User: How can an antibody grip a site where exposed hydrophobic side chains and a strand's backbone lie among acids and lysines? The target is a response regulator receiver domain-containing protein from Ohtaekwangia.

Target sequence: MTKKIMVVEDTPDLLQHVTDFLTMEGYDVEPCANGHEAYKRLVYSIPDLIITDLLMPKLDGFALIEKIAQDKMMRNIPIAIFSAKPPHENEARALSLNVKAFIKKPCSLDDLHEVIKSILDK

Starting antibody Fv: VH: DVQLVESGGGLVQPGGSRKLSCAASGFTYKYSWMHWVRQAPEMGLEWVAYIKVINDLIYYGDTVKGRFTISRDNPKNTLFLQMTSLRSEDTAMYYCARYDFSPGGSPEVKVYWGQGTSVTVSS VL: NIMLTQSPSSLAVSAGERVTMSCKSTQSRSPGFYIVSFFAWYQQKPGQSPKLLIYWISNRASGVPDRFTGSGSGTDFTLTINSVQPEDLAVYYCHQLSDTSTFGGGTKLEIK

In silico complex, binder last:
Amino acid sequence: MTKKIMVVEDTPDLLQHVTDFLTMEGYDVEPCANGHEAYKRLVYSIPDLIITDLLMPKLDGFALIEKIAQDKMMRNIPIAIFSAKPPHENEARALSLNVKAFIKKPCSLDDLHEVIKSILDK
Amino acid sequence: DVQLVESGGGLVQPGGSRKLSCAASGFTYKYSWMHWVRQAPEMGLEWVAYIKVINDLIYYGDTVKGRFTISRDNPKNTLFLQMTSLRSEDTAMYYCARYDFSPGGSPEVKVYWGQGTSVTVSS
Amino acid sequence: NIMLTQSPSSLAVSAGERVTMSCKSTQSRSPGFYIVSFFAWYQQKPGQSPKLLIYWISNRASGVPDRFTGSGSGTDFTLTINSVQPEDLAVYYCHQLSDTSTFGGGTKLEIK
Repeated sequence: MTKKIMVVEDTPDLLQHVTDFLTMEGYDVEPCANGHEAYKRLVYSIPDLIITDLLMPKLDGFALIEKIAQDKMMRNIPIAIFSAKPPHENEARALSLNVKAFIKKPCSLDDLHEVIKSILDK
Repeated sequence: DVQLVESGGGLVQPGGSRKLSCAASGFTYKYSWMHWVRQAPEMGLEWVAYIKVINDLIYYGDTVKGRFTISRDNPKNTLFLQMTSLRSEDTAMYYCARYDFSPGGSPEVKVYWGQGTSVTVSS
Repeated sequence: NIMLTQSPSSLAVSAGERVTMSCKSTQSRSPGFYIVSFFAWYQQKPGQSPKLLIYWISNRASGVPDRFTGSGSGTDFTLTINSVQPEDLAVYYCHQLSDTSTFGGGTKLEIK
């Protein structure tokens, strides 16, 4: 069964590169340019994983994640954070909100694929 | 300080059922994880199950999956463990534990343990 | 599944000695990503419930003496007691919490 991944990233070139890579690895990828667009799409389509940046215009990444956590249809979706920021000051909040991993920017494609498999292939 | 009081332990026959309760003092805290942890006589700690208060996500240890059900009652601030198909190896002291994670930037975590309730599975 | 291996399983030392005990996890952190998990050490004295000692690898819980030090990274974690006291007689457990909650097998500390 093909796994569906939503990717939320406001840098167009990076969003495209991640989308192309994950599509080539066999995932069904839903790219979103910001948290507001992502939340609107989640009403109609539930992915197997959300990969999101934290620092985004309109709706930042933790605001998106908290909205997801409060919705019965969305709250079980695993989340990975794709961020340049050190993750340590947000670990407790992330752990409480079904965030499974932090992915450092920049990351190798091998690391990206490894973290996705660790979350999806339990 | 939050106080946790377990109850419902006792002697039960193999194949039987038992429901444990853990009453927590104070208020419901949305960044809490509520745990059941057991310890067989002369043995180490073994995780049984936990539930996240914020989204009710539930996780079970492999040895109890399919036989035990964790649940909670928000108005009563009470955690439950419904045990079925009990085996002699389920004999243990059952602890309730509450992990309170801090929101925002604080790393502080508070962990509260009850005194435990004993379950003995024997003919 | 994450497994935690503690060593040694038991040890006996004189009061005032330095003690180091180890906990190794099957889950590693990569330089390019970091799986969210909570790592802690617990002390369980005879006849008592466990007590949180160290959280987030190296932070002492409230009321824990500064002779207790936690450290580690990757798969390797260490609890050190710099000058063991008689009241430190206990079993010490490491714990890693993510989707699963895993305890190590424990290290029993005895005072000669």

Model: It has to cover the nonpolar surface while leaving nearby charges paired or in water. All structures and binding effects here are computed predictions, not experimental measurements. Numbering is sequential along each chain; H: and L: mark the antibody's heavy and light chains, and target residues have no prefix. Each mutant is compared with the parent sequence, the best design so far.

User: What about H:phenylalanine 101 to leucine with L:valine 36 to isoleucine?

Model: H:Phe101 rests on Leu95, while L:Val36 nestles against Leu95 and Val99 through Phe102, with a backbone hydrogen bond to Lys100. Predicted affinity is essentially unchanged, so the parent sequence stays. L:Ile36 keeps those contacts, and H:Leu101 only grazes the Leu95 helix.

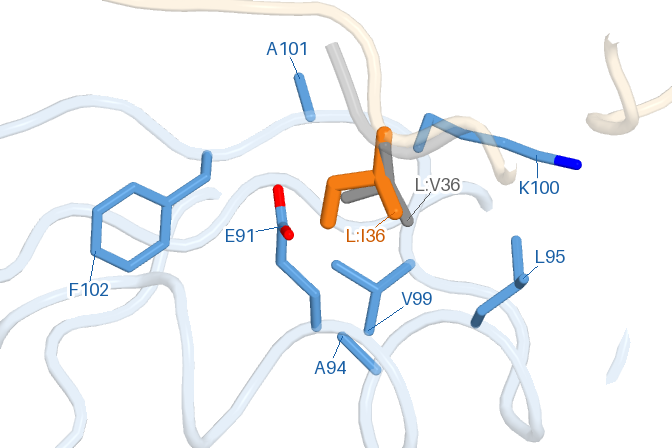
L:valine 36 to isoleucine beside Leu95 and Phe102, with the old side chain gray, the new one orange and target residues blue. The close-ups each come from a single predicted structure, whose polar contacts are dashed; the description keeps to bonds found in a majority of the models.

User: And L:glycine 32 to serine with L:tyrosine 34 to asparagine?

Model: L:Gly32 pairs backbone to backbone with Lys104, as L:Tyr34 does with Phe102. The tyrosine also covers Pro87, Glu91 and Phe102 and hydrogen-bonds to Glu91. The mutant comes out level in the prediction and is not kept. Those hydrogen bonds survive, and L:Ser32 adds one to Asp111, perhaps offsetting the lost ring packing.

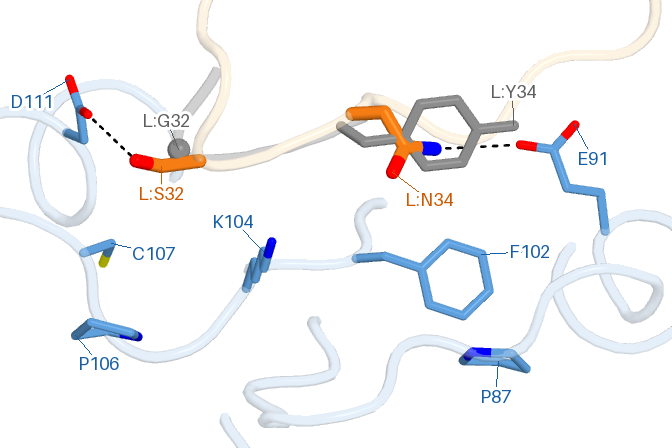
L:tyrosine 34 to asparagine and L:glycine 32 to serine, near Glu91, Phe102 and Asp111.

User: What of L:serine 30 to glycine with L:aspartate 99 to tyrosine?

Model: L:Ser30 brushes Asp111, and L:Asp99 forms salt bridges with Lys100 and Lys122. The pair is expected to reduce affinity. No reliable complex emerges; lost charge pairing or a floppier loop could be responsible.

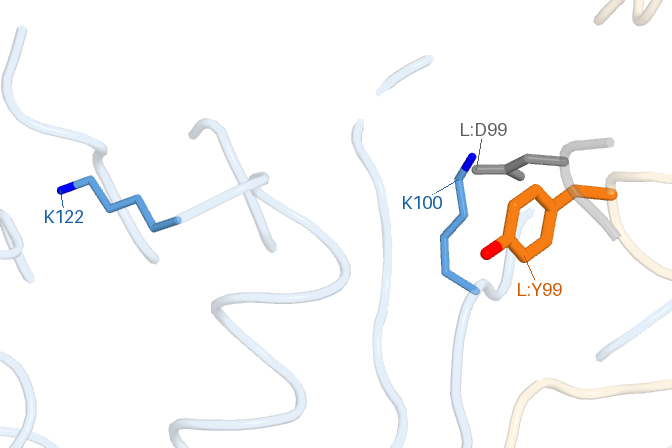
L:aspartate 99 to tyrosine beside Lys100 and Lys122.

User: How does L:phenylalanine 33 to tyrosine fare with L:isoleucine 35 to glutamate?

Model: L:Phe33 lies against Ile103, Asp111, Glu114 and Val115, while L:Ile35 skims Lys100, Ala101, Val115 and Ser118. This is computed to be unfavorable. The binding geometry is uncertain, but both edits bring polar groups toward partly nonpolar surface, where shedding water may be costly.

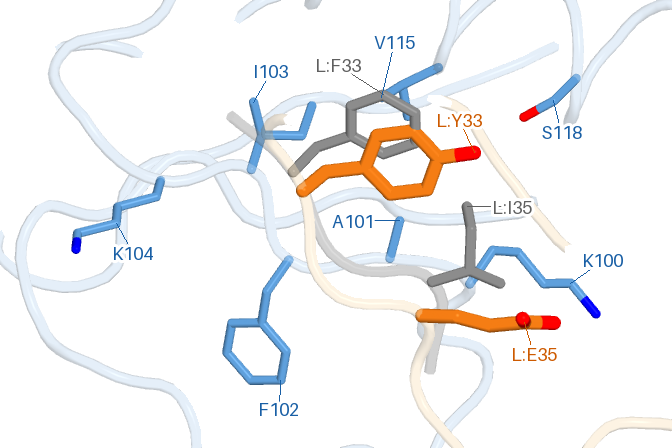
L:phenylalanine 33 to tyrosine and L:isoleucine 35 to glutamate, near Ala101, Ile103 and Val115.

User: H:tyrosine 59 to arginine with L:isoleucine 35 to serine?

Model: H:Tyr59 hydrogen-bonds to Lys100, which L:Ile35 also borders. The mutant comes out far behind in the prediction, without a dependable pose. Arginine may repel the lysine, and serine offers less hydrophobic cover.

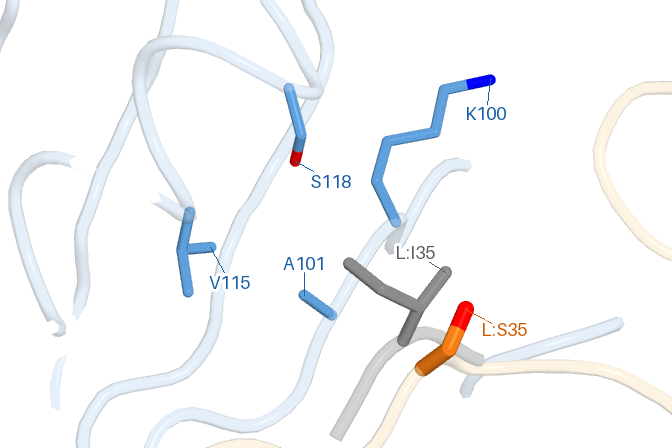
L:isoleucine 35 to serine near Lys100, Ala101 and Val115.

User: Consider H:tyrosine 31 to arginine with L:serine 30 to threonine.

Model: H:Tyr31 leans on Ser96, and L:Ser30 lightly meets Asp111. These edits are expected to reduce affinity sharply. The antibody cannot be placed with confidence, so contacts offer no explanation.

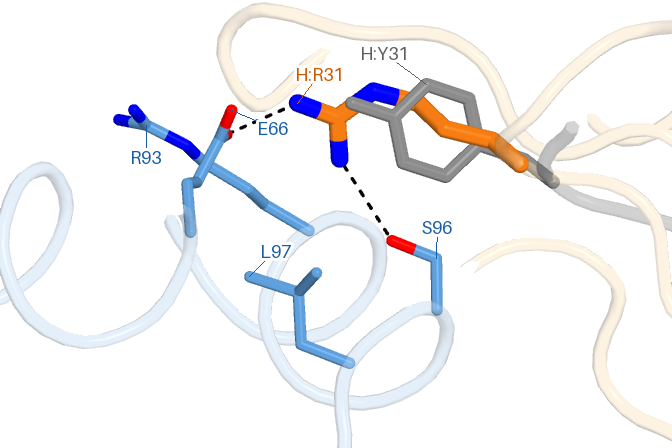
H:tyrosine 31 to arginine near Glu66, Arg93 and Ser96.

User: And L:phenylalanine 33 to glutamine with L:tyrosine 34 to arginine?

Model: L:Phe33 covers Ile103 and Val115, and L:Tyr34 covers Pro87, Glu91 and Phe102. The prediction puts this mutant far behind. No trustworthy arrangement appears, plausibly because neighboring aromatic rings disappear together.

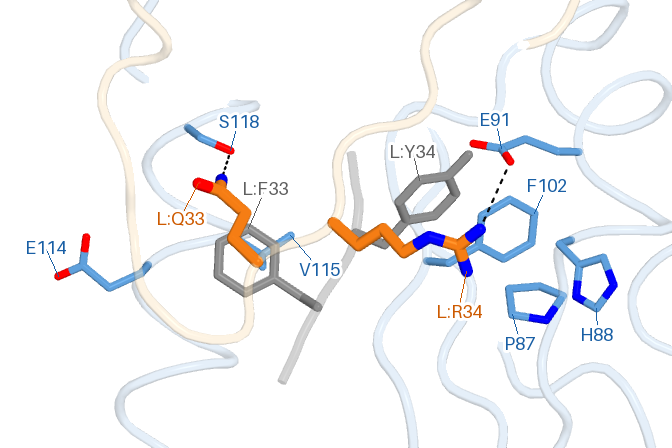
L:tyrosine 34 to arginine and L:phenylalanine 33 to glutamine, near Glu91, Phe102 and Val115.

User: How does H:tyrosine 31 to isoleucine fare with L:leucine 97 to tyrosine?

Model: H:Tyr31 sits on Ser96, while L:Leu97 just reaches Leu95. The combination is computed to be strongly unfavorable, so the starting design remains the parent sequence. The mutant's pose is unresolved; losing the heavy-chain ring and crowding Leu95 are both possible causes.

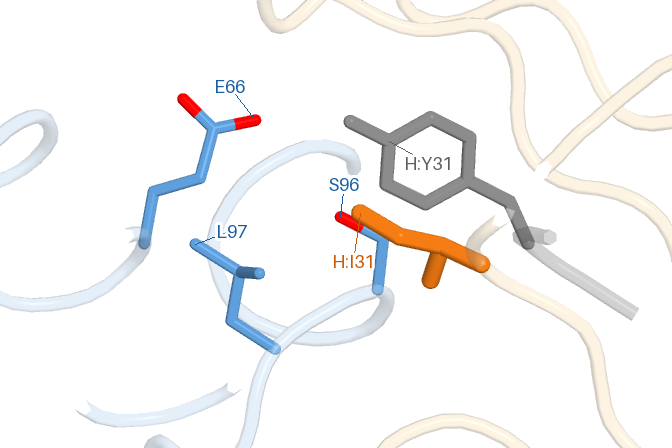
H:tyrosine 31 to isoleucine near Glu66, Ser96 and Leu97.

User: What about L:valine 36 to isoleucine with L:phenylalanine 38 to leucine?

Model: L:Val36 sits between Leu95 and the Phe102 strand, and L:Phe38 grazes Leu95. The mutant comes out ahead in the prediction and becomes the parent sequence. Both positions keep their contacts; H:Ile54 gains Gln70, while L:Asp99 loses its Lys122 bridge. A better fit around Leu95 is possible, but neither edit is tested alone.

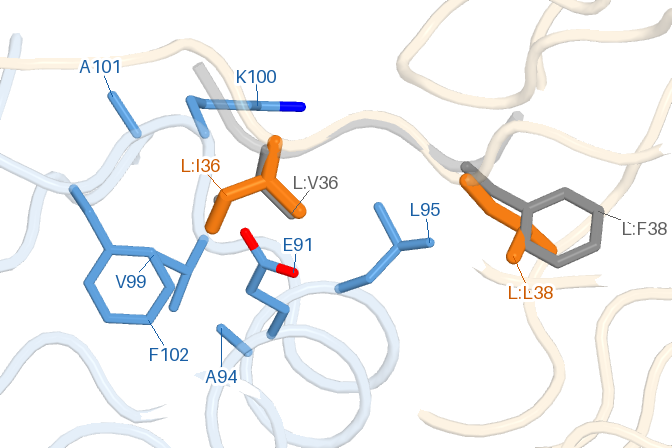
L:valine 36 to isoleucine and L:phenylalanine 38 to leucine, around Leu95 and Phe102.

User: H:lysine 30 to asparagine with H:leucine 57 to tyrosine?

Model: H:Lys30 forms a salt bridge with Glu66, and H:Leu57 touches Asn76. This is computed to be unfavorable. H:Tyr57 still meets Asn76, but H:Asn30 has no stable partner, so the missing bridge may matter.

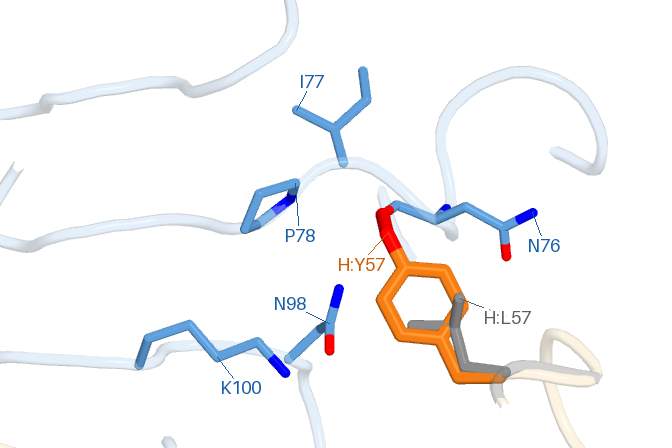
H:leucine 57 to tyrosine near Asn76 and Asn98, with the old binder laid onto the new pose.

User: And H:asparagine 55 to glutamate with L:isoleucine 35 to glutamine?

Model: H:Asn55 lies against Arg75 with a backbone hydrogen bond, and L:Ile35 skims residues including Val115 and Ile119. The edits are expected to reduce affinity greatly. H:Glu55 touches Arg75 without a salt bridge, L:Gln35 leaves Val115 and Ile119, and H:Tyr59 loses its Lys100 bond. The added polarity seems poorly repaid.

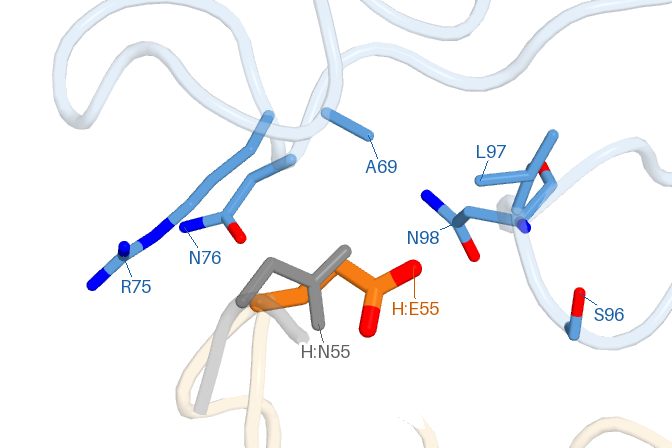
H:asparagine 55 to glutamate near Arg75 and Asn76.

User: What of H:lysine 52 to glutamate with L:tryptophan 56 to lysine?

Model: H:Lys52 sits near the like-charged Lys100, and L:Trp56 covers Glu91, Ala92 and Leu95. This mutant comes out far behind in the prediction. The pose shifts, L:Lys56 only brushes Glu89, and H:Glu52 makes no bridge to Lys100. H:Phe101 also loses its packing, suggesting that lost helix coverage outweighs any relief of repulsion.

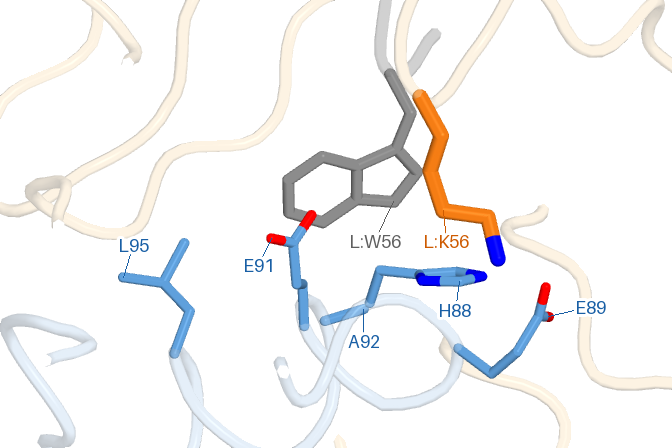
L:tryptophan 56 to lysine near Glu89, Glu91 and Leu95.

User: H:tryptophan 33 to phenylalanine with L:isoleucine 36 to aspartate?

Model: H:Trp33 covers Leu95 and Ser96, while L:Ile36 joins Leu95 to the strand. Affinity is expected to fall. In a shifted pose, H:Phe33 keeps its partners but L:Asp36 makes no lasting contact, probably because a carboxylate suits this nonpolar spot poorly.

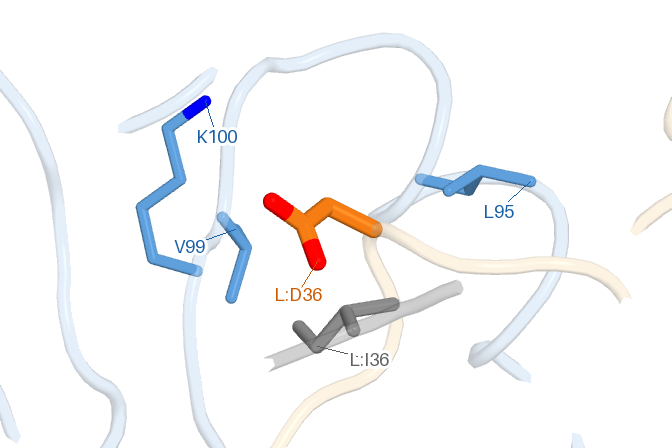
L:isoleucine 36 to aspartate near Leu95, Val99 and Lys100, with the old binder laid onto the new pose.

User: Consider H:glycine 105 to valine with L:phenylalanine 33 to isoleucine.

Model: H:Gly105 grazes Glu89, and L:Phe33 spans Ile103, Asp111, Glu114 and Val115. The pair is computed to be strongly unfavorable. H:Val105 adds little contact, and L:Ile33 loses Ile103 and Glu114. Shorter reach may hurt, as may stiffening the glycine's loop.

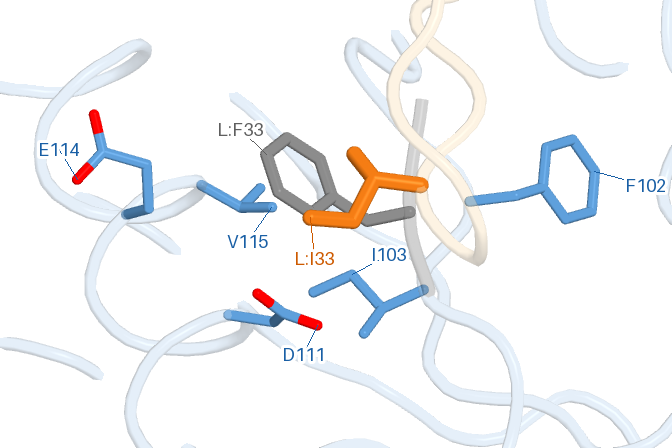
L:phenylalanine 33 to isoleucine near Ile103, Asp111 and Val115.

User: And L:isoleucine 35 to aspartate with L:tryptophan 56 to valine?

Model: The isoleucine borders Ala101 and Val115, and the tryptophan covers Glu91, Ala92 and Leu95. The prediction places this far behind. Both replacements merely brush Glu91, and H:Phe101 leaves Leu95, consistent with lost hydrophobic burial.

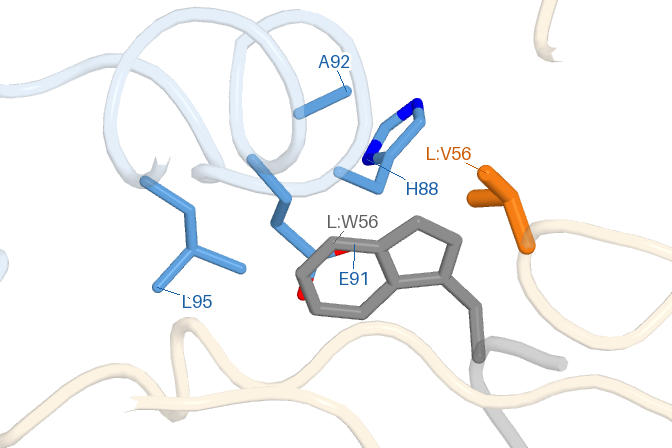
L:tryptophan 56 to valine near Glu91, Ala92 and Leu95.

User: What about H:tryptophan 33 to serine with L:arginine 29 to asparagine?

Model: H:Trp33 rests on Leu95 and Ser96, and L:Arg29 forms a salt bridge with Glu91. The mutant is expected to enhance affinity greatly and becomes the parent sequence. Neither new residue holds a steady contact. Elsewhere, H:Tyr31 gains Glu66, H:Asn55 gains Ala69, and H:Lys52 bonds to the Leu95 backbone. The loops may settle better, but these contacts do not clearly explain so large a gain.

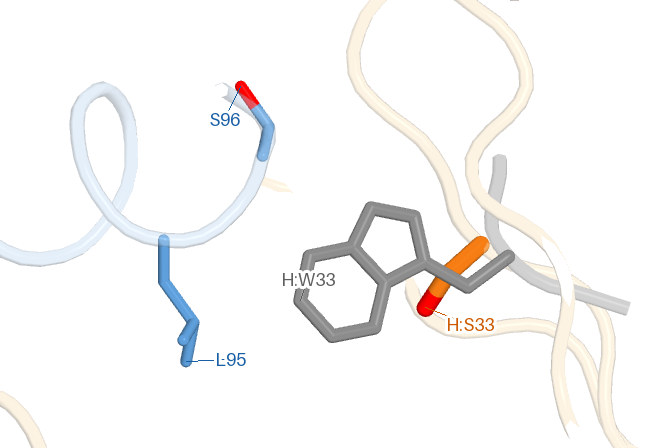
H:tryptophan 33 to serine beside Leu95 and Ser96.

User: H:serine 33 to tryptophan with H:lysine 52 to glutamine?

Model: H:Ser33 has no stable partner, and H:Lys52 hydrogen-bonds to the backbone of Leu95 and Leu97. This is computed to be favorable, and both edits are kept. H:Trp33 covers Leu95 again, and H:Gln52 hydrogen-bonds to Asn98. A neutral amide may suit the neighborhood of Lys100, though the edits' contributions cannot be separated.

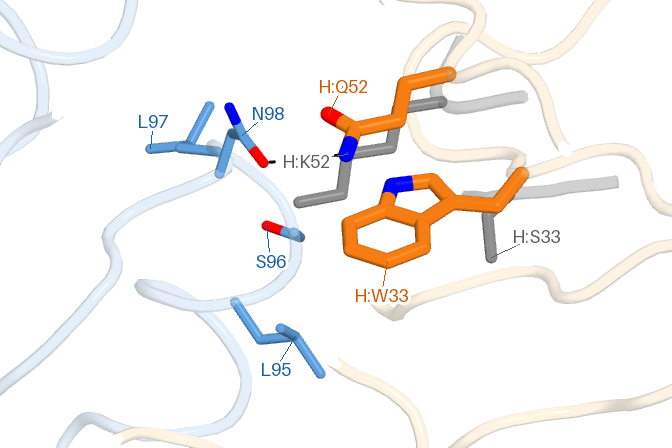
H:lysine 52 to glutamine and H:serine 33 to tryptophan, near Leu95 and Asn98.

User: Which design is best overall?

Model: That mutant, which comes out far ahead of the start in the prediction. It carries H:lysine 52 to glutamine, L:arginine 29 to asparagine, L:valine 36 to isoleucine and L:phenylalanine 38 to leucine.

Final sequence: VH: DVQLVESGGGLVQPGGSRKLSCAASGFTYKYSWMHWVRQAPEMGLEWVAYIQVINDLIYYGDTVKGRFTISRDNPKNTLFLQMTSLRSEDTAMYYCARYDFSPGGSPEVKVYWGQGTSVTVSS VL: NIMLTQSPSSLAVSAGERVTMSCKSTQSNSPGFYIISLFAWYQQKPGQSPKLLIYWISNRASGVPDRFTGSGSGTDFTLTINSVQPEDLAVYYCHQLSDTSTFGGGTKLEIK

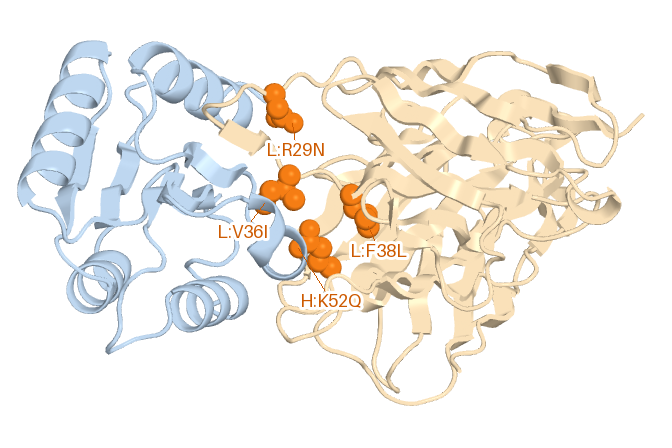
The whole final complex, with the target pale blue, the binder pale orange and side chains that differ from the start as orange spheres.

User: What does this target want from a binder?

Model: The predictions favor a light-chain loop whose backbone pairs with Lys104, Phe102 and Lys100, with phenylalanine at L:33 and aliphatic side chains at L:35 and L:36. They favor nonpolar cover for Leu95 from L:Leu38, L:Trp56, H:Phe101 and H:Trp33, although the last appears dispensable. Around the rim, H:Lys30 meets Glu66, H:Asp56 meets Arg75, H:Gln52 meets Asn98, and H:Tyr59 and L:Asp99 meet Lys100.

They disfavor mutants with polar residues at L:35, aspartate at L:36, or replacements for H:Tyr31, L:Phe33 or L:Trp56. Because the edits come in pairs, each of these preferences is an inference.